Mutations in a nanobody directed at a bacterial ABC transporter

The target is a bacterial ABC transporter, possibly a single domain of it: MDYQLVLQFRGDSLADYDAMVALEDELRLELGDTAHVDGHDVGSGETNIFIITADPVRTFRQSKVVLERERCLGAVTAAYRRVDGEDYFAIWPGGSAKGFKIA

The starting nanobody, numbered sequentially along its chain, is: EVQLVESGGGTVQPGGSLRLSCEVSGTGFNIIAMGWDRQAPGKQRELVATILEFDDTNYADSVKGRFAISRDKDKNTVYLEMNNLKPEDTAVYYCDVFIQDLVTDRSFDSWGQGTQVTVSS

Predicted structure:
């Protein structure tokens, strides 16, 4: 079963497009063959990086290493959904008390 | 207030089998994922196996076909069945969990103290 993992950043937490691309490249290096960095979406006060993976929690824990190193873990919200589903399950910094959505 | 209790380690000959168990105790949490890592002397800790809430499983290539992860949701317990053990499987095995604290609404990793598995000829 494949999942979409979303790393969602506040609009003020990534400096510019080049910083986002650099972060994606670091994620590709860290994740290797275990997950596919599928692209990004910028707008409405947020940036979303999309990752396709068979194990979204493991993929997030691997991504945490990069996010900590780049000092942006404190700015991220992470959630995942089945690729054939619509419901997001937030996993970081906490659960879906308010529900996770992409603007 | 989350405690992990690992058991089932020991010494076996090559080709032998062991079953590891890890019980997650405490209240006020949901378990998002469970798994096993291992660390051999002088090496980095590596992921061995994981199991998600929907029972999807993943394995390191080095253990595929030999190890099986499972869980008992009623007991908050994860198991690792290890078969056809090899000397290179010798390591300290750590139970790990990814947990959501229901009071603070914060997620975190938690790790057991580890259990030694030794495969010697």
């Amino acid at each position: 079963m494949d999942y979409q993992l979303v790393l969602q950043f506040r609009g003020d937490s990534l400096a510019d497009y080049d910083a986002m691309v650099a972060l994606e490249d670091e994620l590709r290096l860290e994740l290797g063959d275990t997950a596919h960095v599928d692209g990004h979406d910028v707008g409405s006060g947020e940036t979303n990086i999309f990752i396709i993976t068979a194990d979204p929690v493991r993929t997030f824990r691997q991504s945490k290493v990069v996010l900590e190193r780049e000092r942006c873990l404190g700015a991220v919200t992470a959630a995942y959904r089945r690729v054939d589903g619509e419901d997001y399950f937030a996993i970081w910094p906490g659960g879906s008390a308010k529900g996770f959505k992409i603007a | 207030e989350v405690q992990l209790v690992e058991s089932g380690g020991g010494t076996v000959q090559p080709g032998g089998s062991l079953r590891l168990s890890c019980e997650v105790s405490g209240t006020g949490f949901n378990i998002i994922a469970m798994g096993w890592d291992r660390q051999a002397p002088g090496k980095q800790r590596e992921l061995v196996a994981t199991i998600l809430e929907f029972d999807d499983t993943n394995y390191a290539d080095s253990v595929k076909g030999r190890f099986a992860i499972s869980r008992d949701k009623d007991k908050n317990t994860v198991y690792l069945e290890m078969n056809n053990l090899k000397p290179e499987d010798t390591a300290v095995y750590y139970c790990d969990v990814f947990i959501q604290d229901l009071v603070t609404d914060r997620s975190f990793d938690s790790w057991g103290q580890g259990t030694q598995v030794t495969v010697s000829s």

All structures and changes in binding described here are computed predictions, and none has been measured.

Round 1. Leu52Phe, in the binder's CDR2, leaves predicted affinity essentially unchanged. Leucine rests against target Tyr3 and Pro56, and phenylalanine keeps these contacts while also reaching Asp55. The site appears to accept either hydrophobic side chain without rewarding the larger one, and the starting design remains the baseline.

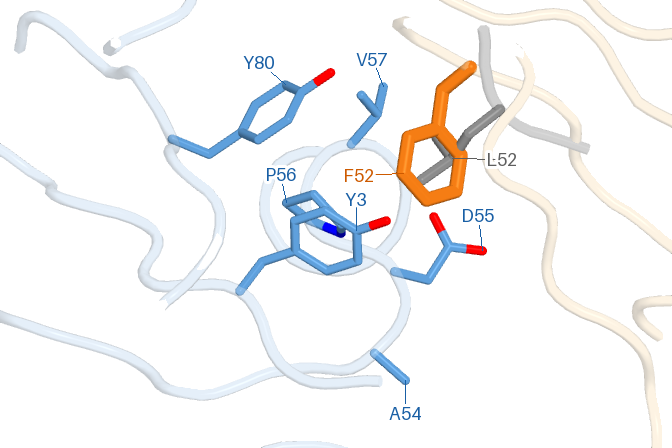
Leu52Phe beside target Tyr3, Asp55 and Pro56, with the old side chain in gray, the new one in orange and target residues in blue. Dashes in these pictures mark polar contacts in a single prediction; only those that persist from model to model count as bonds in the text.

Round 2. Gln100Ser, in CDR3, is predicted to improve binding. Glutamine only grazes the target loop at Gly95 and Ser96, whereas serine hydrogen-bonds to the Gly95 backbone. Glycine leaves its backbone accessible, and a short hydroxyl side chain may be well placed to use it. Although binder Asp109 loses its salt bridge to target Lys64, Ser100 joins the baseline.

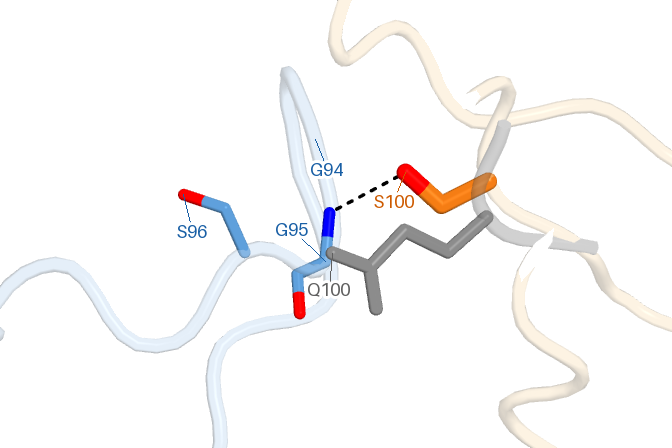
Gln100Ser next to target Gly94, Gly95 and Ser96.

Round 3. With Asn30Arg in CDR1 and Phe54Met in CDR2, the design ranks higher. Asparagine hardly reaches target Gly95, but arginine lies against it and hydrogen-bonds to its backbone. Flexible methionine retains phenylalanine's contact with target Phe89 and adds Tyr80, both on strands. Either change could account for the gain, and both are carried forward.

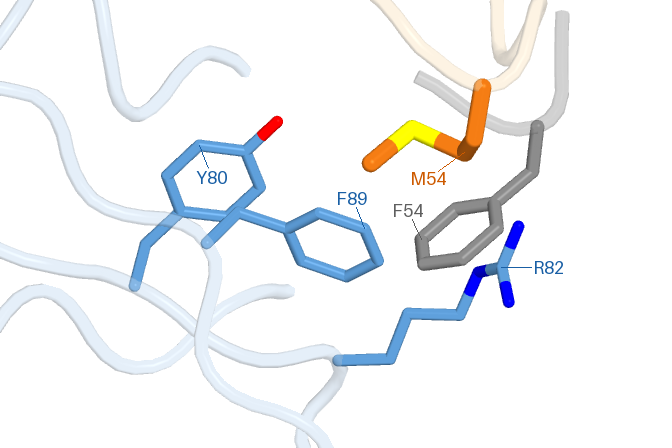
Phe54Met among target Tyr80, Arg82 and Phe89.

Round 4. Ile32Val in CDR1 together with Ser107Thr in CDR3 is disfavored by the calculation. Valine keeps isoleucine's contact with target Ile91 and adds Val57. Threonine preserves serine's interactions with target Ile91, Trp92 and Pro93, adding a hydrogen bond to the Pro93 backbone. Binder Asp109 no longer packs against target Arg61, but the contacts offer no clear explanation, and the baseline stands.

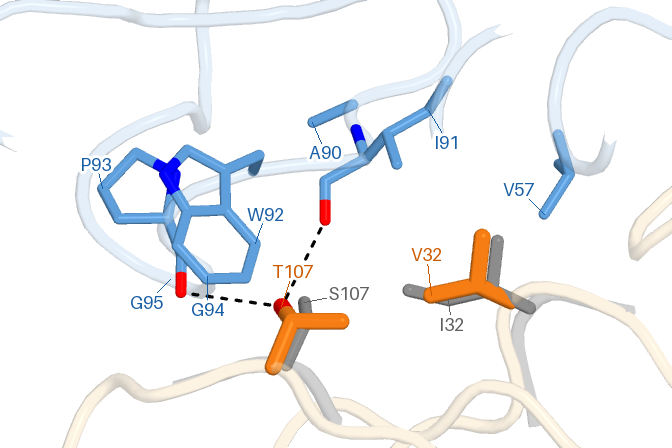
Ser107Thr and Ile32Val with target Val57 and the stretch from Ala90 to Gly95.

Round 5. Combining Arg30Pro with Asp96Lys, in CDR3, is predicted to impair binding severely. The variant cannot be placed reliably on the target. In the baseline, Asp96 forms salt bridges with the target's helical Arg58 and Arg61, so lysine would probably be repelled there. Proline also cannot supply Arg30's hydrogen bond to target Gly95. The separate effects are unknown, and neither mutation is kept.

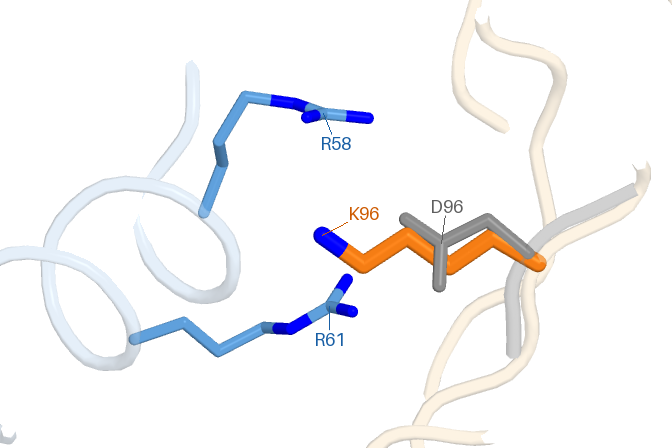
Asp96Lys near target Arg58 and Arg61, with the variant superimposed on the baseline pose.

Round 6. The pair Met54Phe and Phe98Ile, the latter in CDR3, ranks far lower than the baseline. Phe98 lies against target Val57, Phe60, Arg61 and Ile91, of which isoleucine retains only Arg61 and Ile91. Phenylalanine at binder position 54 keeps target Phe89 but exchanges Tyr80 for Arg82. Thinner hydrophobic packing at both sites may contribute, and the pair is discarded.

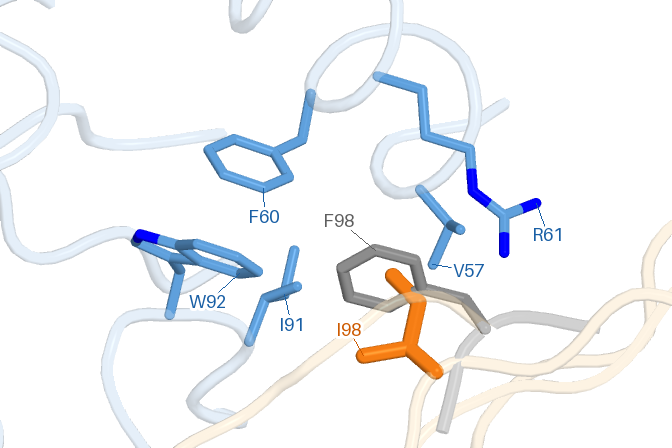
Phe98Ile with target Val57, Phe60, Arg61, Ile91 and Trp92.

Round 7. Ser107Tyr alone brings a large decrease in predicted affinity. Serine hydrogen-bonds to the backbone of target Ile91, touches Trp92 and pairs its main chain with that of Pro93. Tyrosine keeps the Ile91 bond and extends to Gly94, but the main-chain pairing disappears, as does the bond from binder Arg30 to target Gly95. The ring probably disturbs a close backbone fit, so serine stays.

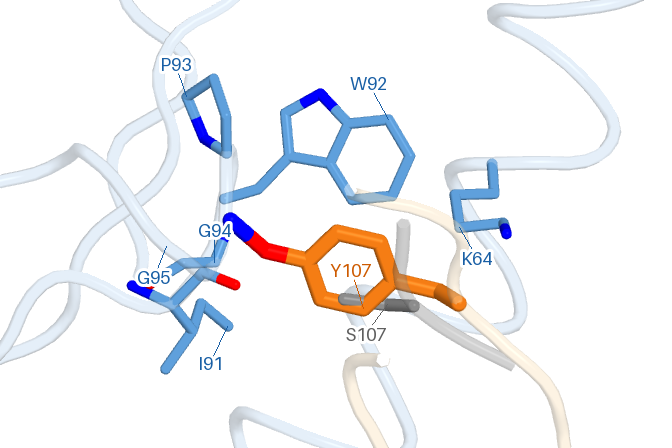
Ser107Tyr near target Lys64 and Ile91 to Gly95, with the previous binder superimposed on the new pose.

Round 8. The calculation is indifferent to Ile32Leu. Leucine maintains isoleucine's contact with target Ile91 and also touches Gly95. Moving the branch point of this aliphatic side chain seems to matter little, and the baseline keeps isoleucine.

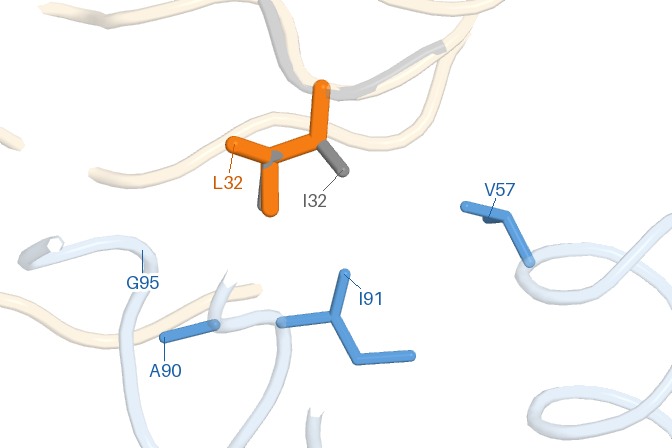
Ile32Leu beside target Val57, Ala90, Ile91 and Gly95.

Round 9. A variant with Ala33Ile in CDR1 and Asn58Arg in CDR2 is expected to be a much weaker binder. No dependable model of its complex emerges. Ala33 sits against target Val57, where isoleucine may not fit. Binder Asn58 only brushes target Ala54 and Asp55, and any attraction between arginine and that aspartate fails to rescue the pair. Neither mutation is retained.

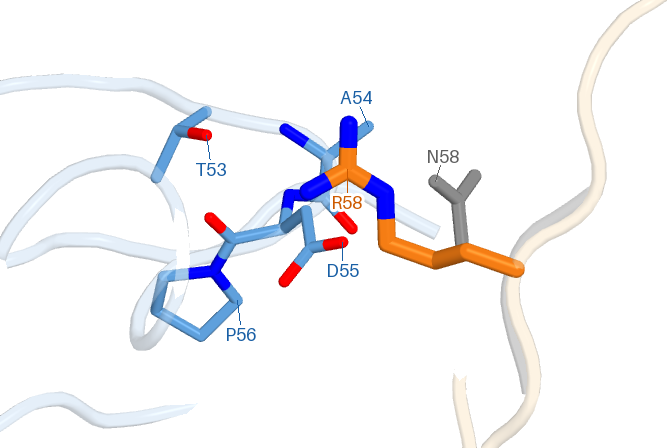
Asn58Arg near target Thr53 to Pro56, with the variant superimposed on the baseline pose.

Round 10. Met54Arg with Asn58Trp ranks lower. Tryptophan turns asparagine's marginal approach to target Ala54 and Asp55 into real packing, but arginine keeps only Phe89 of methionine's aromatic partners. It also brings positive charge near target Arg82, which may be unfavorable. The salt bridge from binder framework Asp37 to target Arg58 is lost too, and the baseline is unchanged.

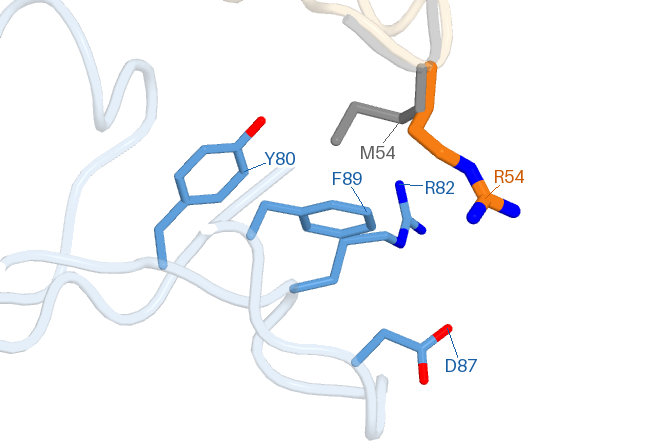
Met54Arg among target Tyr80, Arg82, Asp87 and Phe89.

Round 11. Predicted affinity decreases sharply with Arg30Ser and Ser107Ile. The resulting pose is too uncertain for its contacts to be read. Serine at binder position 30 may be too short to reach target Gly95, while isoleucine replaces the Ser107 hydroxyl with branched bulk beside the target backbone. Both are plausible costs, and both mutations are dropped.

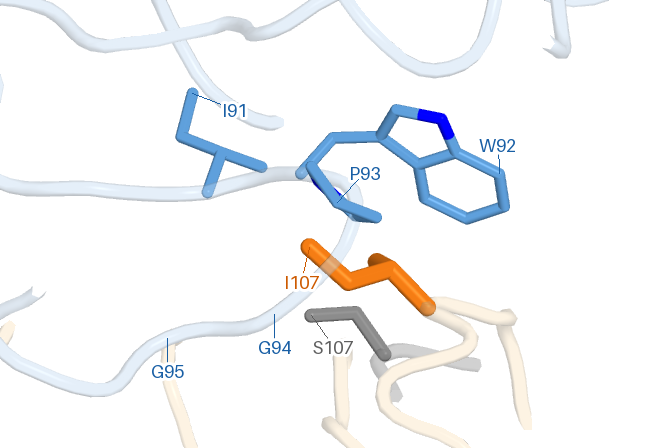
Ser107Ile beside target Ile91 to Gly95, with the variant superimposed on the baseline pose.

Round 12. Phe98Tyr ranks about level with the baseline. The ring still meets target Val57, Arg61 and Ile91, and tyrosine adds a hydrogen bond to the Ile91 backbone. However, it loses target Phe60, and binder Ser107 loses its contact with Trp92. These changes may cancel, and phenylalanine remains.

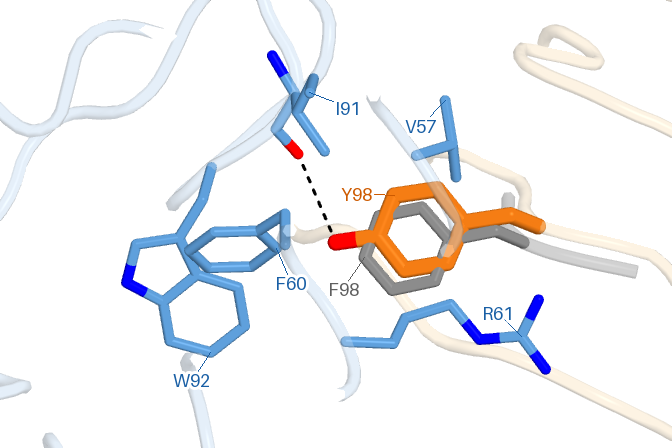
Phe98Tyr with target Val57, Phe60, Arg61, Ile91 and Trp92.

Round 13. Ala33Ile combined with Leu52Asp is strongly disfavored by the calculation. No credible binding geometry is found. Baseline Leu52 occupies a largely nonpolar patch formed by target Tyr3, Pro56, Val57 and Tyr80, where burying a carboxylate would be costly. Ala33Ile also features in the similar result of round 9, so crowding against target Val57 is an equally possible cause. The pair is rejected.

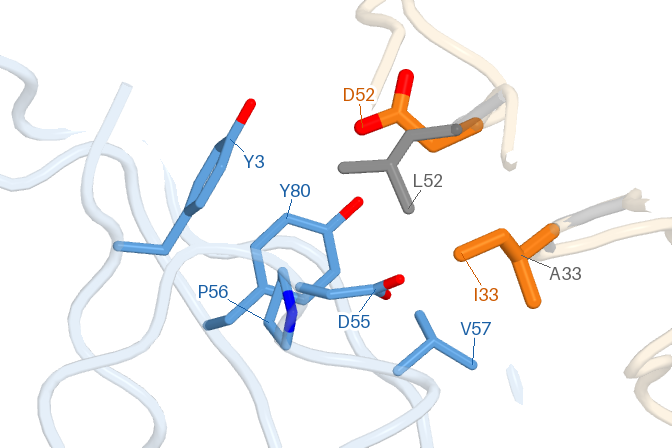
Leu52Asp and Ala33Ile near target Tyr3, Pro56, Val57 and Tyr80, with the variant superimposed on the baseline pose.

Round 14. Ile32Met makes no appreciable difference to predicted binding. Methionine lies against target Ile91 as isoleucine does. Elsewhere, gains such as the salt bridge from binder Asp109 to target Lys64 accompany losses such as the contact of binder Leu52 with target Tyr80. Position 32 again appears tolerant of a hydrophobic side chain of similar size, and the baseline holds.

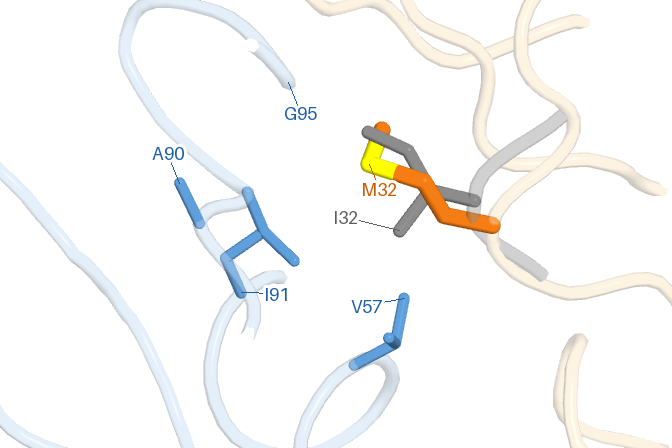
Ile32Met beside target Val57, Ala90, Ile91 and Gly95.

Round 15. Together, Arg30Phe and Phe98Asn are predicted to impair binding. Phenylalanine at position 30 still touches target Gly95 but cannot reproduce arginine's hydrogen bond. Asn98 retains only target Val57, giving up the ring's contacts with Phe60, Arg61 and Ile91 without forming a polar bond in return. Either loss might be responsible, and neither mutation is adopted.

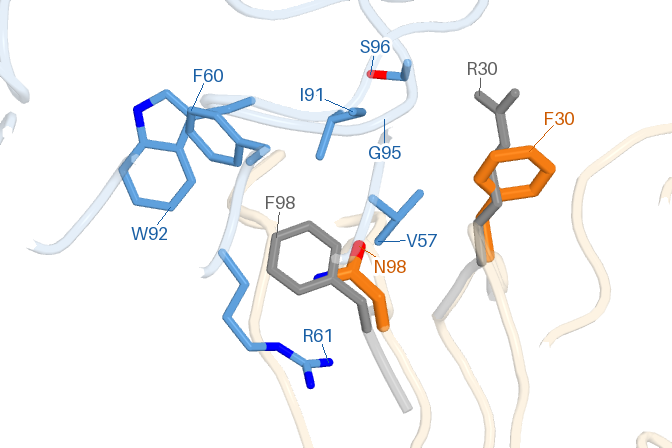
Phe98Asn and Arg30Phe with target Val57, Phe60, Arg61, Ile91 and Gly95.

Round 16. The design bearing Ile32Leu and Phe98Gly is expected to be a weaker binder. Leucine touches target Val57 as well as Ile91, while glycine scarcely reaches Val57 and Arg61. Binder Thr50 also loses its hydrogen bond to target Asp55. Since Ile32Leu alone is neutral, the likelier cause is removal of the ring at position 98 with nothing to replace it. The baseline is retained.

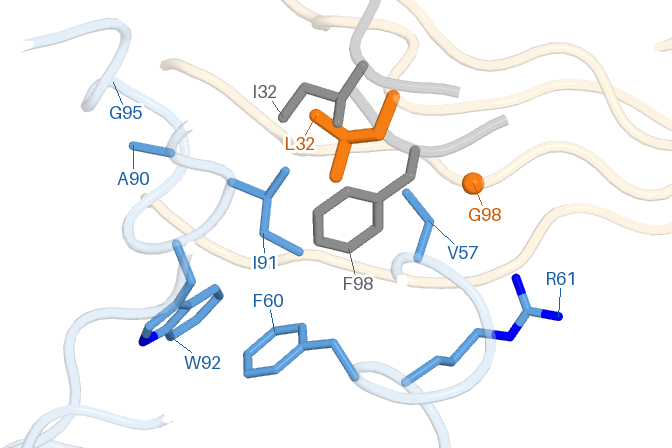
Phe98Gly and Ile32Leu with target Val57, Phe60, Arg61 and Ile91.

Round 17. Predicted affinity decreases when Arg30Trp is paired with Asp56Asn, in CDR2. Tryptophan makes only glancing contact with target Gly95, and arginine's hydrogen bond is gone. Asparagine keeps aspartate's hydrogen bond to target Tyr3 but, being uncharged, forfeits the salt bridge with Arg82. Each polar loss could contribute, and the pair is set aside.

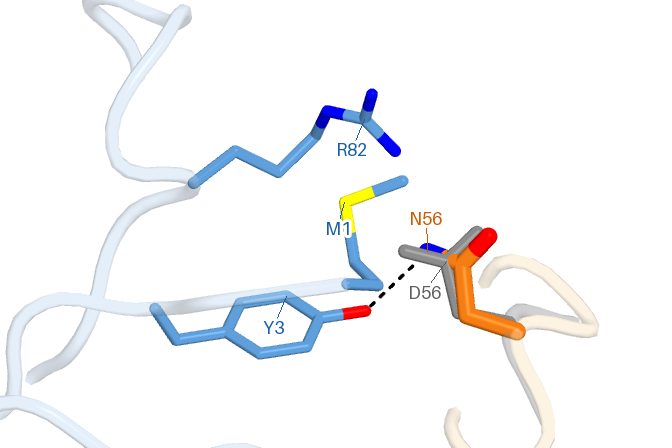
Asp56Asn beside target Met1, Tyr3 and Arg82.

Round 18. Asn58Ile with Phe98Ser is favored by the calculation. Isoleucine packs against target Asp55, which asparagine hardly touches. Serine gives up the ring's packing but hydrogen-bonds to target Arg61, unlike the other replacements tried there. Binder Thr50 and Ser107 also gain hydrogen bonds to target Arg58 and the Pro93 backbone, respectively, and binder Met54 reaches target Arg82. The interface may settle more closely, though neither mutation can be credited alone. Both enter the baseline.

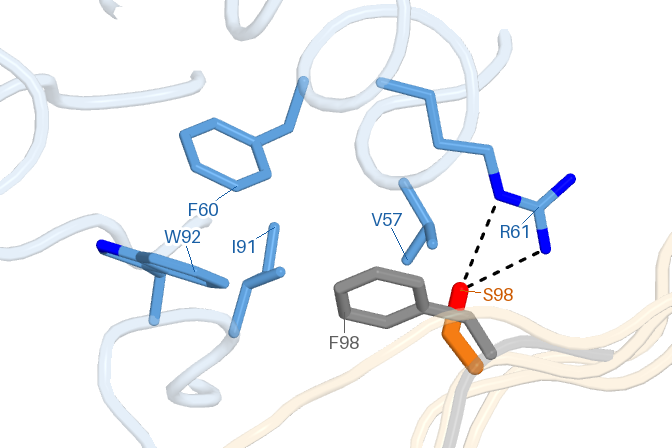
Phe98Ser with target Val57, Phe60, Arg61, Ile91 and Trp92.

Round 19. Met54Tyr with Ser98Tyr ranks lower than this new baseline. Tyr54 keeps target Phe89 but loses Tyr80 and Arg82. Tyr98 trades serine's bond to target Arg61 for packing against Val57, Arg61 and Ile91 and a bond to the Ile91 backbone. The hydrogen bonds just gained by binder Thr50 and Ser107 disappear, as does the salt bridge from binder Asp109 to target Lys64. Added aromatic bulk apparently fails to compensate, and neither mutation is kept.

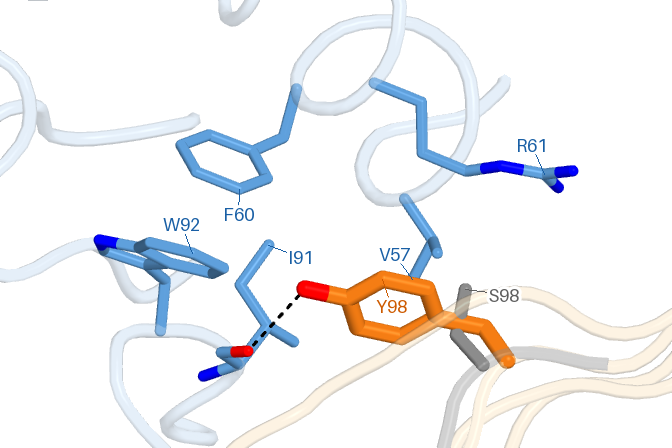
Ser98Tyr with target Val57, Phe60, Arg61, Ile91 and Trp92.

The best design overall is that of round 18, carrying Asn30Arg, Phe54Met, Asn58Ile, Phe98Ser and Gln100Ser. It ranks far higher than the starting nanobody, and its interface is predicted with confidence. Its sequence is: EVQLVESGGGTVQPGGSLRLSCEVSGTGFRIIAMGWDRQAPGKQRELVATILEMDDTIYADSVKGRFAISRDKDKNTVYLEMNNLKPEDTAVYYCDVSISDLVTDRSFDSWGQGTQVTVSS

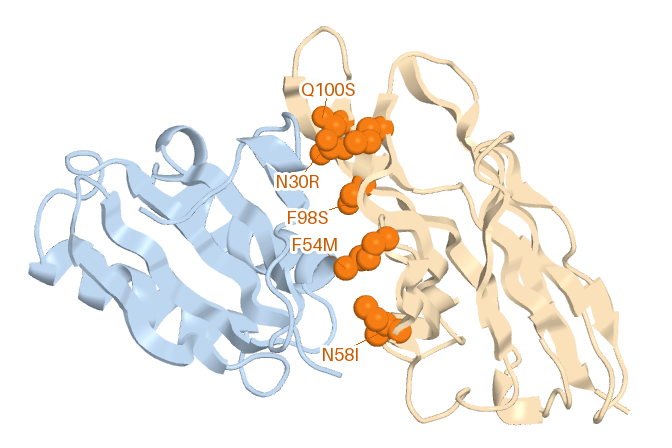
The final complex, with the target in pale blue, the binder in pale orange and the side chains that differ from the start as orange spheres.

Against the target's basic helix, the predictions favor acidic and small polar partners. Binder Asp37, Asp96 and Asp109 form the salt bridges to target Arg58, Arg61 and Lys64, supported by hydrogen bonds from Thr50 and Ser98. Binder position 98 also accommodates phenylalanine or tyrosine, and serine's advantage is seen only alongside Ile58, which packs against target Asp55.

Along target Ile91 to Gly95, the predictions favor side chains that hydrogen-bond to the backbone: serine at binder positions 100 and 107, and probably arginine at 30. Hydrophobic contacts complete the interface. Binder position 32 accepts isoleucine, leucine or methionine against target Ile91, and position 52 accepts leucine or phenylalanine against Tyr3 and Pro56. Methionine at binder position 54 spans target Tyr80 and Phe89, while binder Asp56 pairs with target Arg82.

The clearest change to avoid is a bulky ring at binder position 107. On the less direct evidence of paired mutations, the predictions also disfavor enlarging Ala33, placing a negative charge at 52, reversing the charge at 96, neutralizing Asp56, replacing Arg30 or Met54, and leaving position 98 with neither a ring nor a hydrogen bond to the target.